User: The target is a DNA-binding protein from Chloroflexota, possibly just one domain of it, and the binder is a 64-residue minibinder.

Target sequence: MEVDGFVVDMLRGEQIIEIQTQNFSALKRKLNQLIQAHSVRLIYPIALERWIIKQDSRRRSPKRGHVTHVFNELVYLHHLMGHPNFSLQVLMIRDEEIRINDGKGSWRRGGWSIQDRRLLDVVESVLFETVDDLKKLLPDELPTTFTAAQLARCLKQKRPVAQRMVYCLRHMGAITQVGKLGRAYLYAR

Starting design: MSLHKQLKQYIYSELDVEELAEQIAKSSLSEEEYRATSEFYRKNNPEAYEEFTRFYEKFKKERQ

Backbone model:
């Protein structure tokens, strides 16, 4: 389908639905333009569970996805949140990642390339229509003032996830930078 | 079928059948999208297949 010179994945009524599996930075110009005249829903899958398929093996990845992993990509599009024409939908999925040994892959995968991914199941759908919907991802046990390190511990997620979350929420106006605790920035919720 | 196409088919199954049929009937790629969507319903939701086919033919005629 084509809208305003862009190819779009789907329409639901007058709402544009875009499905992006990675690389939100590539959507910036397209979505900035489309939201001016159209309702846009961006759909992003996160693998809650992933199976790694190699020639002679199938194993479950020890890495589990989390809804806050959306901030790994949302850093490129955070300015769209709060626009009345933009909404973000995260699909928590189970998938299989098929790898081939062609020596062209990353060093972290020992040269194995990702050939394909297959959808097994959609476990959950989480819709973010407003900045406040994203702010609700802050855990209830998080103190009123907090560091990114404290957020990472409360979420049980790695520090970079919490750092990207804080970055996005601050630029959206959902939290404020209020000082420092030692060398770490301090935020208020 | 790529993950992107598989997710697109999943989202189609979440839409209202009448609304989706209208959208596809008015699309410039209506025949291609109709075949893909009807095959998905036929395999995964036969009850919706009958409704989808009926609504699609209705909206296709109204477009003419």
């Amino acid at each position: 389908m084509e809208v305003d010179g862009f190819v779009v994945d789907m329409l639901r009524g007058e709402q544009i639905i875009e499905i992006q599996t990675q690389n939100f930075s590539a959507l910036k110009r397209k979505l900035n333009q489309l939201i001016q005249a159209h309702s846009v829903r961006l759909i992003y899958p996160i693998a809650l569970e992933r199976w790694i398929i190699k020639q002679d093996s199938r194993r479950r990845s020890p890495k589990r996805g989390h809804v806050t992993h959306v901030f790994n990509e949302l850093v490129y599009l955070h300015h769209l949140m709060g626009h009345p024409n933009f909404s973000l939908q995260v699909l928590m999925i189970r998938d299989e990642e098929i790898r081939i040994n062609d020596g062209k892959g990353s060093w972290r995968r020992g040269g194995w390339s990702i050939q394909d991914r297959r959808l097994l199941d959609v476990v959950e759908s989480v819709l973010f229509e407003t900045v406040d919907d994203l702010k609700k991802l802050l855990p209830d046990e998080l103190p009123t003032t907090f560091t990114a390190a404290q957020l990472a511990r409360c979420l049980k997620q790695k520090r970079p996830v919490a750092q990207r979350m804080v970055y996005c929420l601050r630029h959206m106006g959902a939290i404020t930078q209020v000082g420092k605790l030692g060398r770490a920035y301090l935020y208020a919720r | 079928m790529s993950l992107h196409k598989q997710l697109k088919q999943y989202i189609y199954s979440e839409l209202d059948v009448e609304e989706l049929a209208e959208q596809i009937a008015k699309s410039s790629l209506s025949e291609e999208e109709y075949r893909a969507t009807s095959e998905f319903y036929r395999k995964n939701n036969p009850e919706a297949y009958e409704e989808f086919t009926r609504f699609y033919e209705k909206f296709k005629k109204e477009r003419q």

How does the starting design sit on the target?

Expert: Its first helix lies across the target's strands. Binder L3, L7, Y10, I11 and Y12 cover a largely hydrophobic surface that includes target M10, I19, I43, L91 and L119. Binder H4 and K8 hydrogen-bond to target D9, and binder Q6 to the backbone of target L119. Further along, binder L15, E19 and Q23 meet the target stretch from L11 to G13. These structures, and every outcome that follows, are computed predictions rather than measurements.

User: What does the binder mutation K8R do?

Expert: K8R leaves the ranking about level, so the start remains the working design. The lysine hydrogen-bonds to the backbone of target D9 and lies against M10 and I19, while arginine keeps only the M10 contact. Another long, positive side chain apparently serves even without that bond.

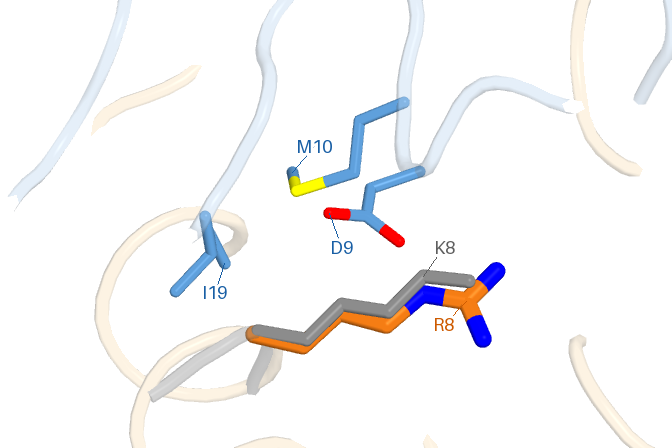
Close-up of K8R, with the old side chain in gray, the new one in orange and target D9, M10 and I19 in blue. The close-ups each come from a single predicted structure, whose polar contacts are dashed; the text counts only contacts that most of the models share.

User: How about L3F, Y10I and L15D together?

Expert: That combination ranks lower and is dropped. Originally binder L3 nestles among target T21, I93, R117 and L119, binder Y10 covers target L91 and V122, and binder L15 leans on target R12. The variant cannot be placed reliably, so its contacts offer no explanation, and no single mutation can be blamed.

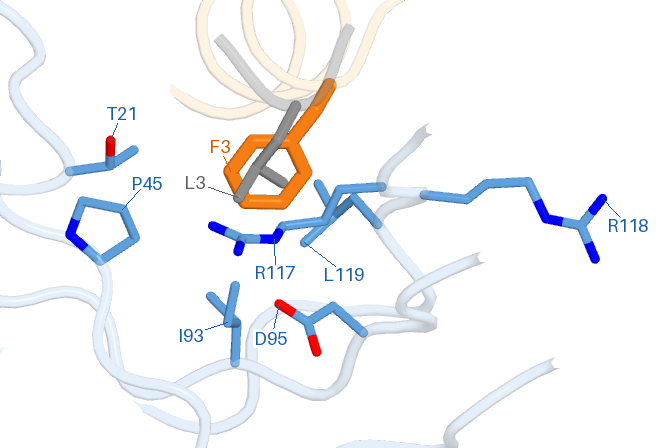
Close-up of L3F with target T21, P45, I93, D95, R117, R118 and L119.

User: And K8E?

Expert: With K8E the design ranks lower, so lysine stays. The predicted arrangement is too uncertain to show what becomes of the contacts with target D9, M10 and I19. Repulsion between the glutamate and the acidic D9 is a plausible cause.

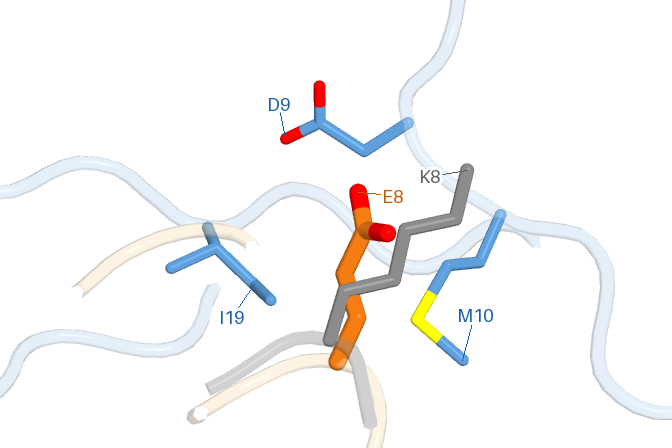
Close-up of K8E with target D9, M10 and I19.

User: What happens with E33A?

Expert: E33A ranks higher and enters the working design. In the third helix, the glutamate only grazes target M1, whereas alanine rests against target L11. Elsewhere, binder L20 meets target R12, binder S27 hydrogen-bonds to the backbone of target G13, and binder L3 gains a backbone hydrogen bond with target R117. A small nonpolar side chain probably lets this part of the binder settle against the leucine.

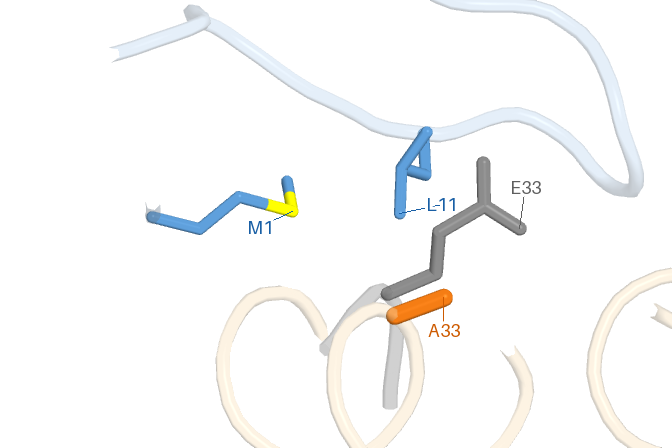
Close-up of E33A with target M1 and L11, the old binder laid onto the new pose.

User: From there, what does K8N do?

Expert: K8N ranks lower and is set aside. Asparagine still touches target I19 but loses the bond to the D9 backbone. Binder S27 also loses its bond to target G13, and binder L29 parts from target V3. Since arginine gives up the D9 bond without penalty, length or positive charge is more likely what this position needs.

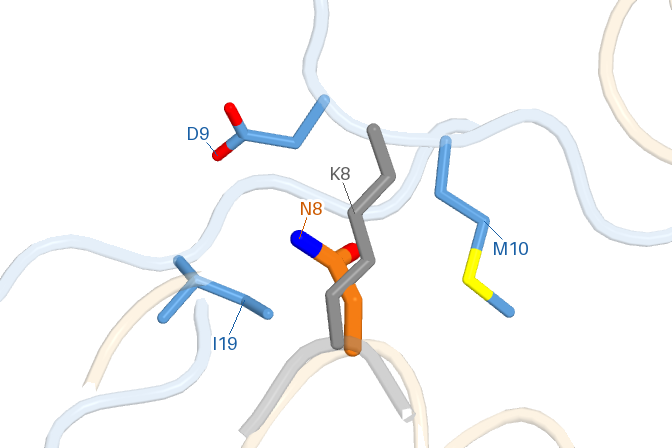
Close-up of K8N with target D9, M10 and I19.

User: What about a step combining K8V, L15V and I24K?

Expert: It ranks far lower, and none of the three is kept. The mutations replace the lysine beside target D9 and I19, shorten the side chain at target R12, and introduce a charge near target L11 and G13. No dependable structure emerges, so the new contacts and each mutation's share are unknown.

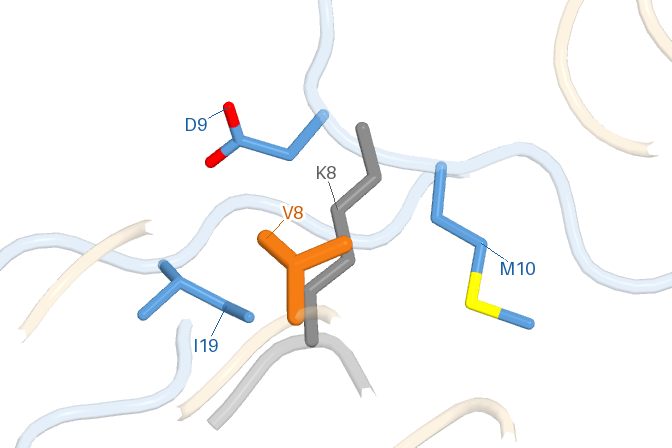
Close-up of K8V with target D9, M10 and I19.

User: How does L15W fare?

Expert: L15W ranks far higher and joins E33A in the working design. From the loop after the first helix, leucine reaches only target R12, while tryptophan spans M10, R12 and I17. Its broad ring likely buries more nonpolar surface while lying along the arginine. Binder L3 loses its backbone bond to target R117, but binder Q6 gains a bond to that backbone. Binder I11 also reaches target I19, and binder Q23 hydrogen-bonds to target R12.

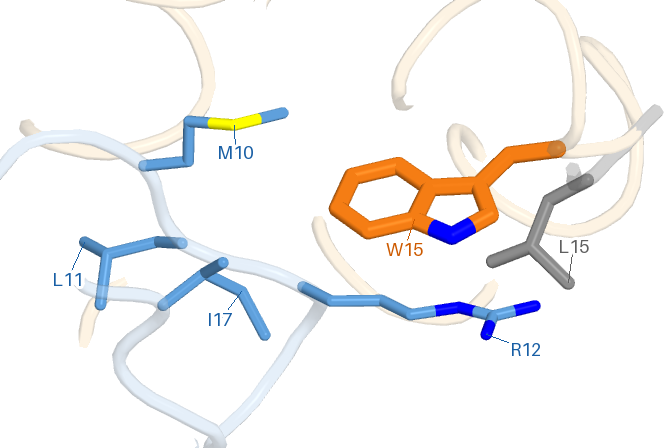
Close-up of L15W with target M10, L11, R12 and I17.

User: What comes of Q6K, Y12H and S28G?

Expert: Together they rank far lower, so the working design stands. Binder K6 still touches target L119 but lacks the glutamine's bonds to the R117 and L119 backbone. Binder H12 stays against target M10, and binder G28 keeps the backbone bond to target E14 while losing the serine's side-chain bond.

Binder H4, K8 and Q23 also lose hydrogen bonds. This thinning of polar contacts may outweigh gains such as a salt bridge from binder E19 to target R12, though the step isolates no one mutation.

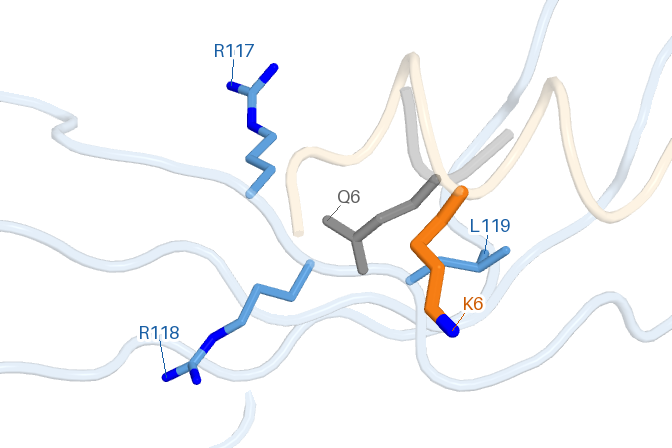
Close-up of Q6K with target R117, R118 and L119.

User: And Y10W?

Expert: The ranking is essentially unchanged, and Y10W is not adopted at this step. In the working design the tyrosine contacts target V122, and tryptophan extends to L91 as well. That added hydrophobic contact brings no clear benefit.

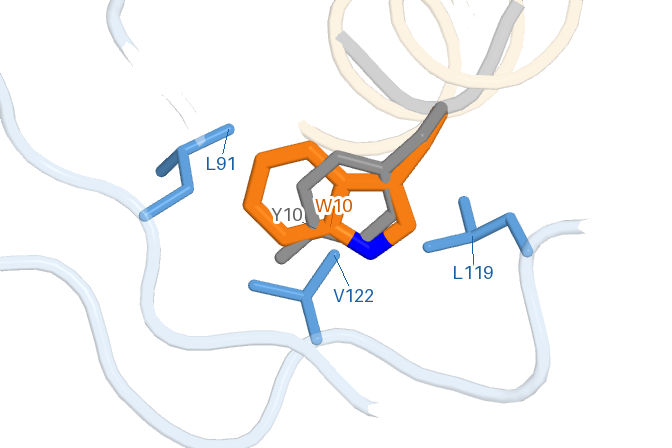
Close-up of Y10W with target L91, L119 and V122.

User: What does Q6S do?

Expert: Q6S comes out about even, so glutamine stays. Serine merely brushes target R118 and L119, giving up the bonds to the R117 and L119 backbone, while binder L3 regains its backbone bond with target R117. The glutamine's bonds seem replaceable, which suggests that their loss alone does not explain the step containing Q6K.

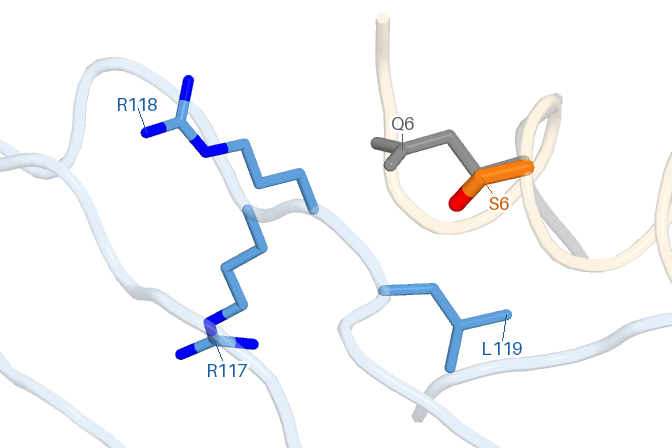
Close-up of Q6S with target R117, R118 and L119.

User: How about Q9A, Y10W and Q23L together?

Expert: This set ranks higher, and all three are carried forward. Binder position 9 has no lasting target contact before or after, and binder W10 again adds target L91 to V122. In the second helix, L23 trades the glutamine's hydrogen bond with target R12 for nonpolar contact with it, while binder E19 forms a salt bridge to the same arginine. Arginine suits both, having a hydrocarbon stem and a charged tip. Y10W alone makes little difference, so the gain presumably involves the other mutations or the combination.

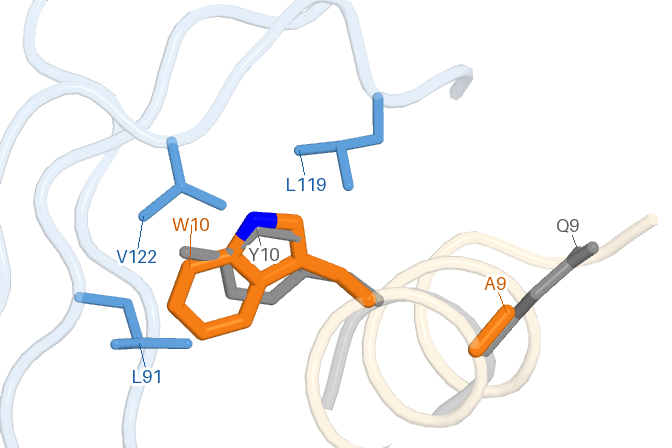
Close-up of Y10W and Q9A with target L91, L119 and V122.

User: What happens with S2P, I11Y and L23I?

Expert: The result ranks lower and is discarded. Binder position 2 only skims target D116 and R117 either way, and position 23 stays against target R12. Binder Y11 keeps target M10 and I43, exchanges I19 for L91, and hydrogen-bonds to Q89. Tyrosine's bulk or isoleucine's weaker preference for helices might be the cost, but the contacts do not settle it.

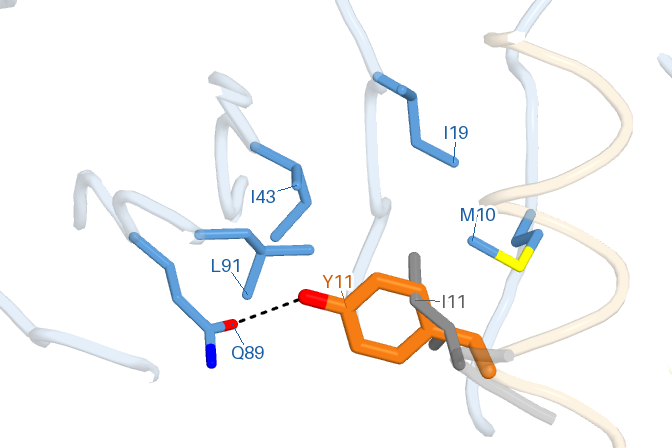
Close-up of I11Y with target M10, I19, I43, Q89 and L91.

User: And I24W?

Expert: I24W ranks far lower, so isoleucine remains. Tryptophan presses against target L11 and G13, which the isoleucine hardly reaches. Binder S27 and L29 gain contact with target E14, but S27 loses its bond to the target G13 backbone and binder A36 leaves target M1. The large ring may wedge this region out of its preferred fit.

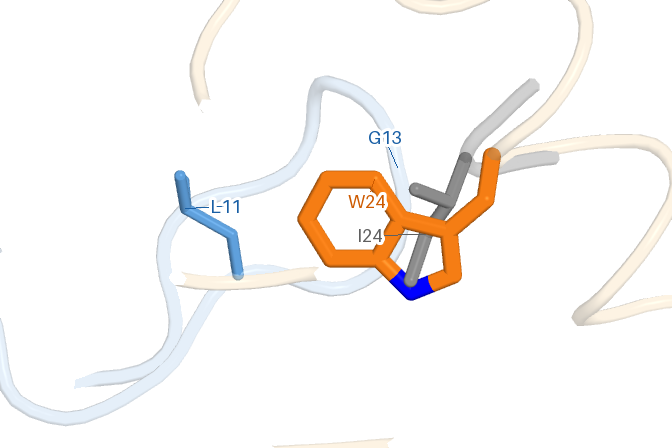
Close-up of I24W with target L11 and G13.

User: What does L20A do?

Expert: With L20A the design ranks far lower, and the mutation is dropped. The leucine lies against target R12, whereas alanine makes no consistent target contact. Binder E19 comes to rest on that arginine, but binder S27 loses its hold on target G13 and binder S28 its backbone bond to target E14. The leucine probably both covers R12 and helps position the binder's following loop.

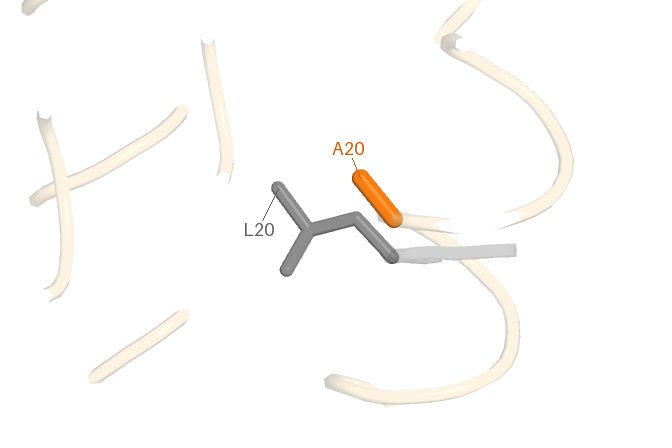
Close-up of L20A, the old binder laid onto the new pose, with no target residue near enough to draw.

User: What about A33D?

Expert: A33D ranks far lower, leaving alanine in place. Aspartate loses the contact with target L11. Binder W15 also separates from target I17, and binder L20 and L23 from target R12. Both acidic residues tried here rank below alanine, which suggests that a carboxylate is poorly suited beside the target's leucine.

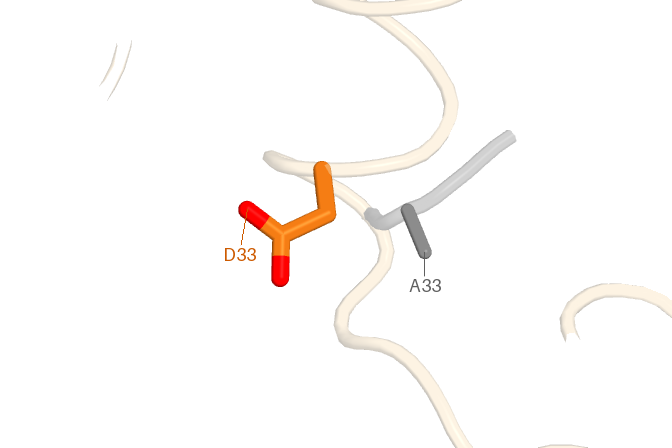
Close-up of A33D, the old binder laid onto the new pose, with no target residue near enough to draw.

User: How does I11T fare?

Expert: I11T ranks about the same, and the working design keeps isoleucine. That residue touches target M10, I19 and I43, while the smaller, more polar threonine retains only M10. The contacts do not explain why this loss is tolerated.

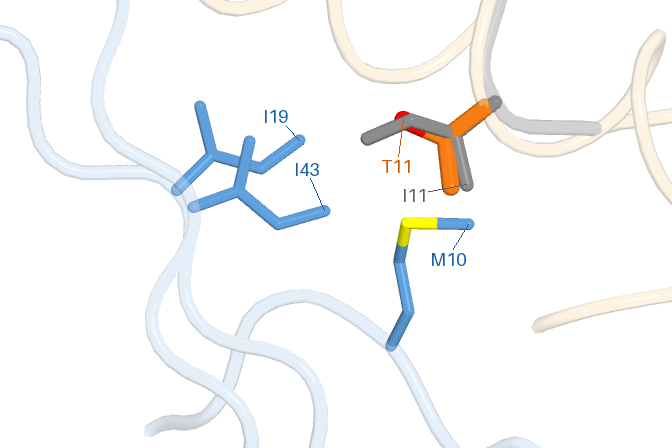
Close-up of I11T with target M10, I19 and I43.

User: Which design ranks highest overall?

Expert: The one carrying Q9A, Y10W, L15W, Q23L and E33A. It ranks far higher than the start, and its interface is predicted with confidence.

Final design: MSLHKQLKAWIYSEWDVEELAELIAKSSLSEEAYRATSEFYRKNNPEAYEEFTRFYEKFKKERQ

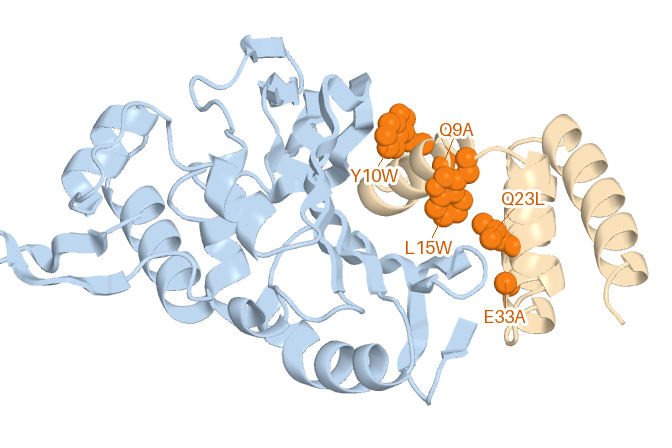
The whole final complex, with the target in pale blue, the binder in pale orange and the side chains that differ from the start as orange spheres.

User: So what does this target want from a binder?

Expert: The predictions favor a helix that lays hydrophobic side chains, here L3, L7, W10, I11 and Y12, across the target's strands, with hydrogen bonds from binder H4, Q6 and K8 alongside. Binder position 8, near target D9, does best with a long, positive residue rather than glutamate or asparagine. There is some latitude nearby, since serine at 6, threonine at 11 and either tyrosine or tryptophan at 10 are each tolerated.

They also favor close coverage of the target from M10 to I17. The largest gain comes from tryptophan at binder position 15, bridging target M10, R12 and I17. Binder L20 and L23 flank R12 while binder E19 pairs with its charge, and the binder's S27 and S28 hydrogen-bond to the target loop at G13 and E14. At binder position 33, a small nonpolar residue suits target L11.

In that region, the predictions argue against an acidic residue at binder position 33, trimming position 20 to alanine, or a bulky ring at 24. Added bulk appears useful where it covers target surface without displacing the neighboring contacts.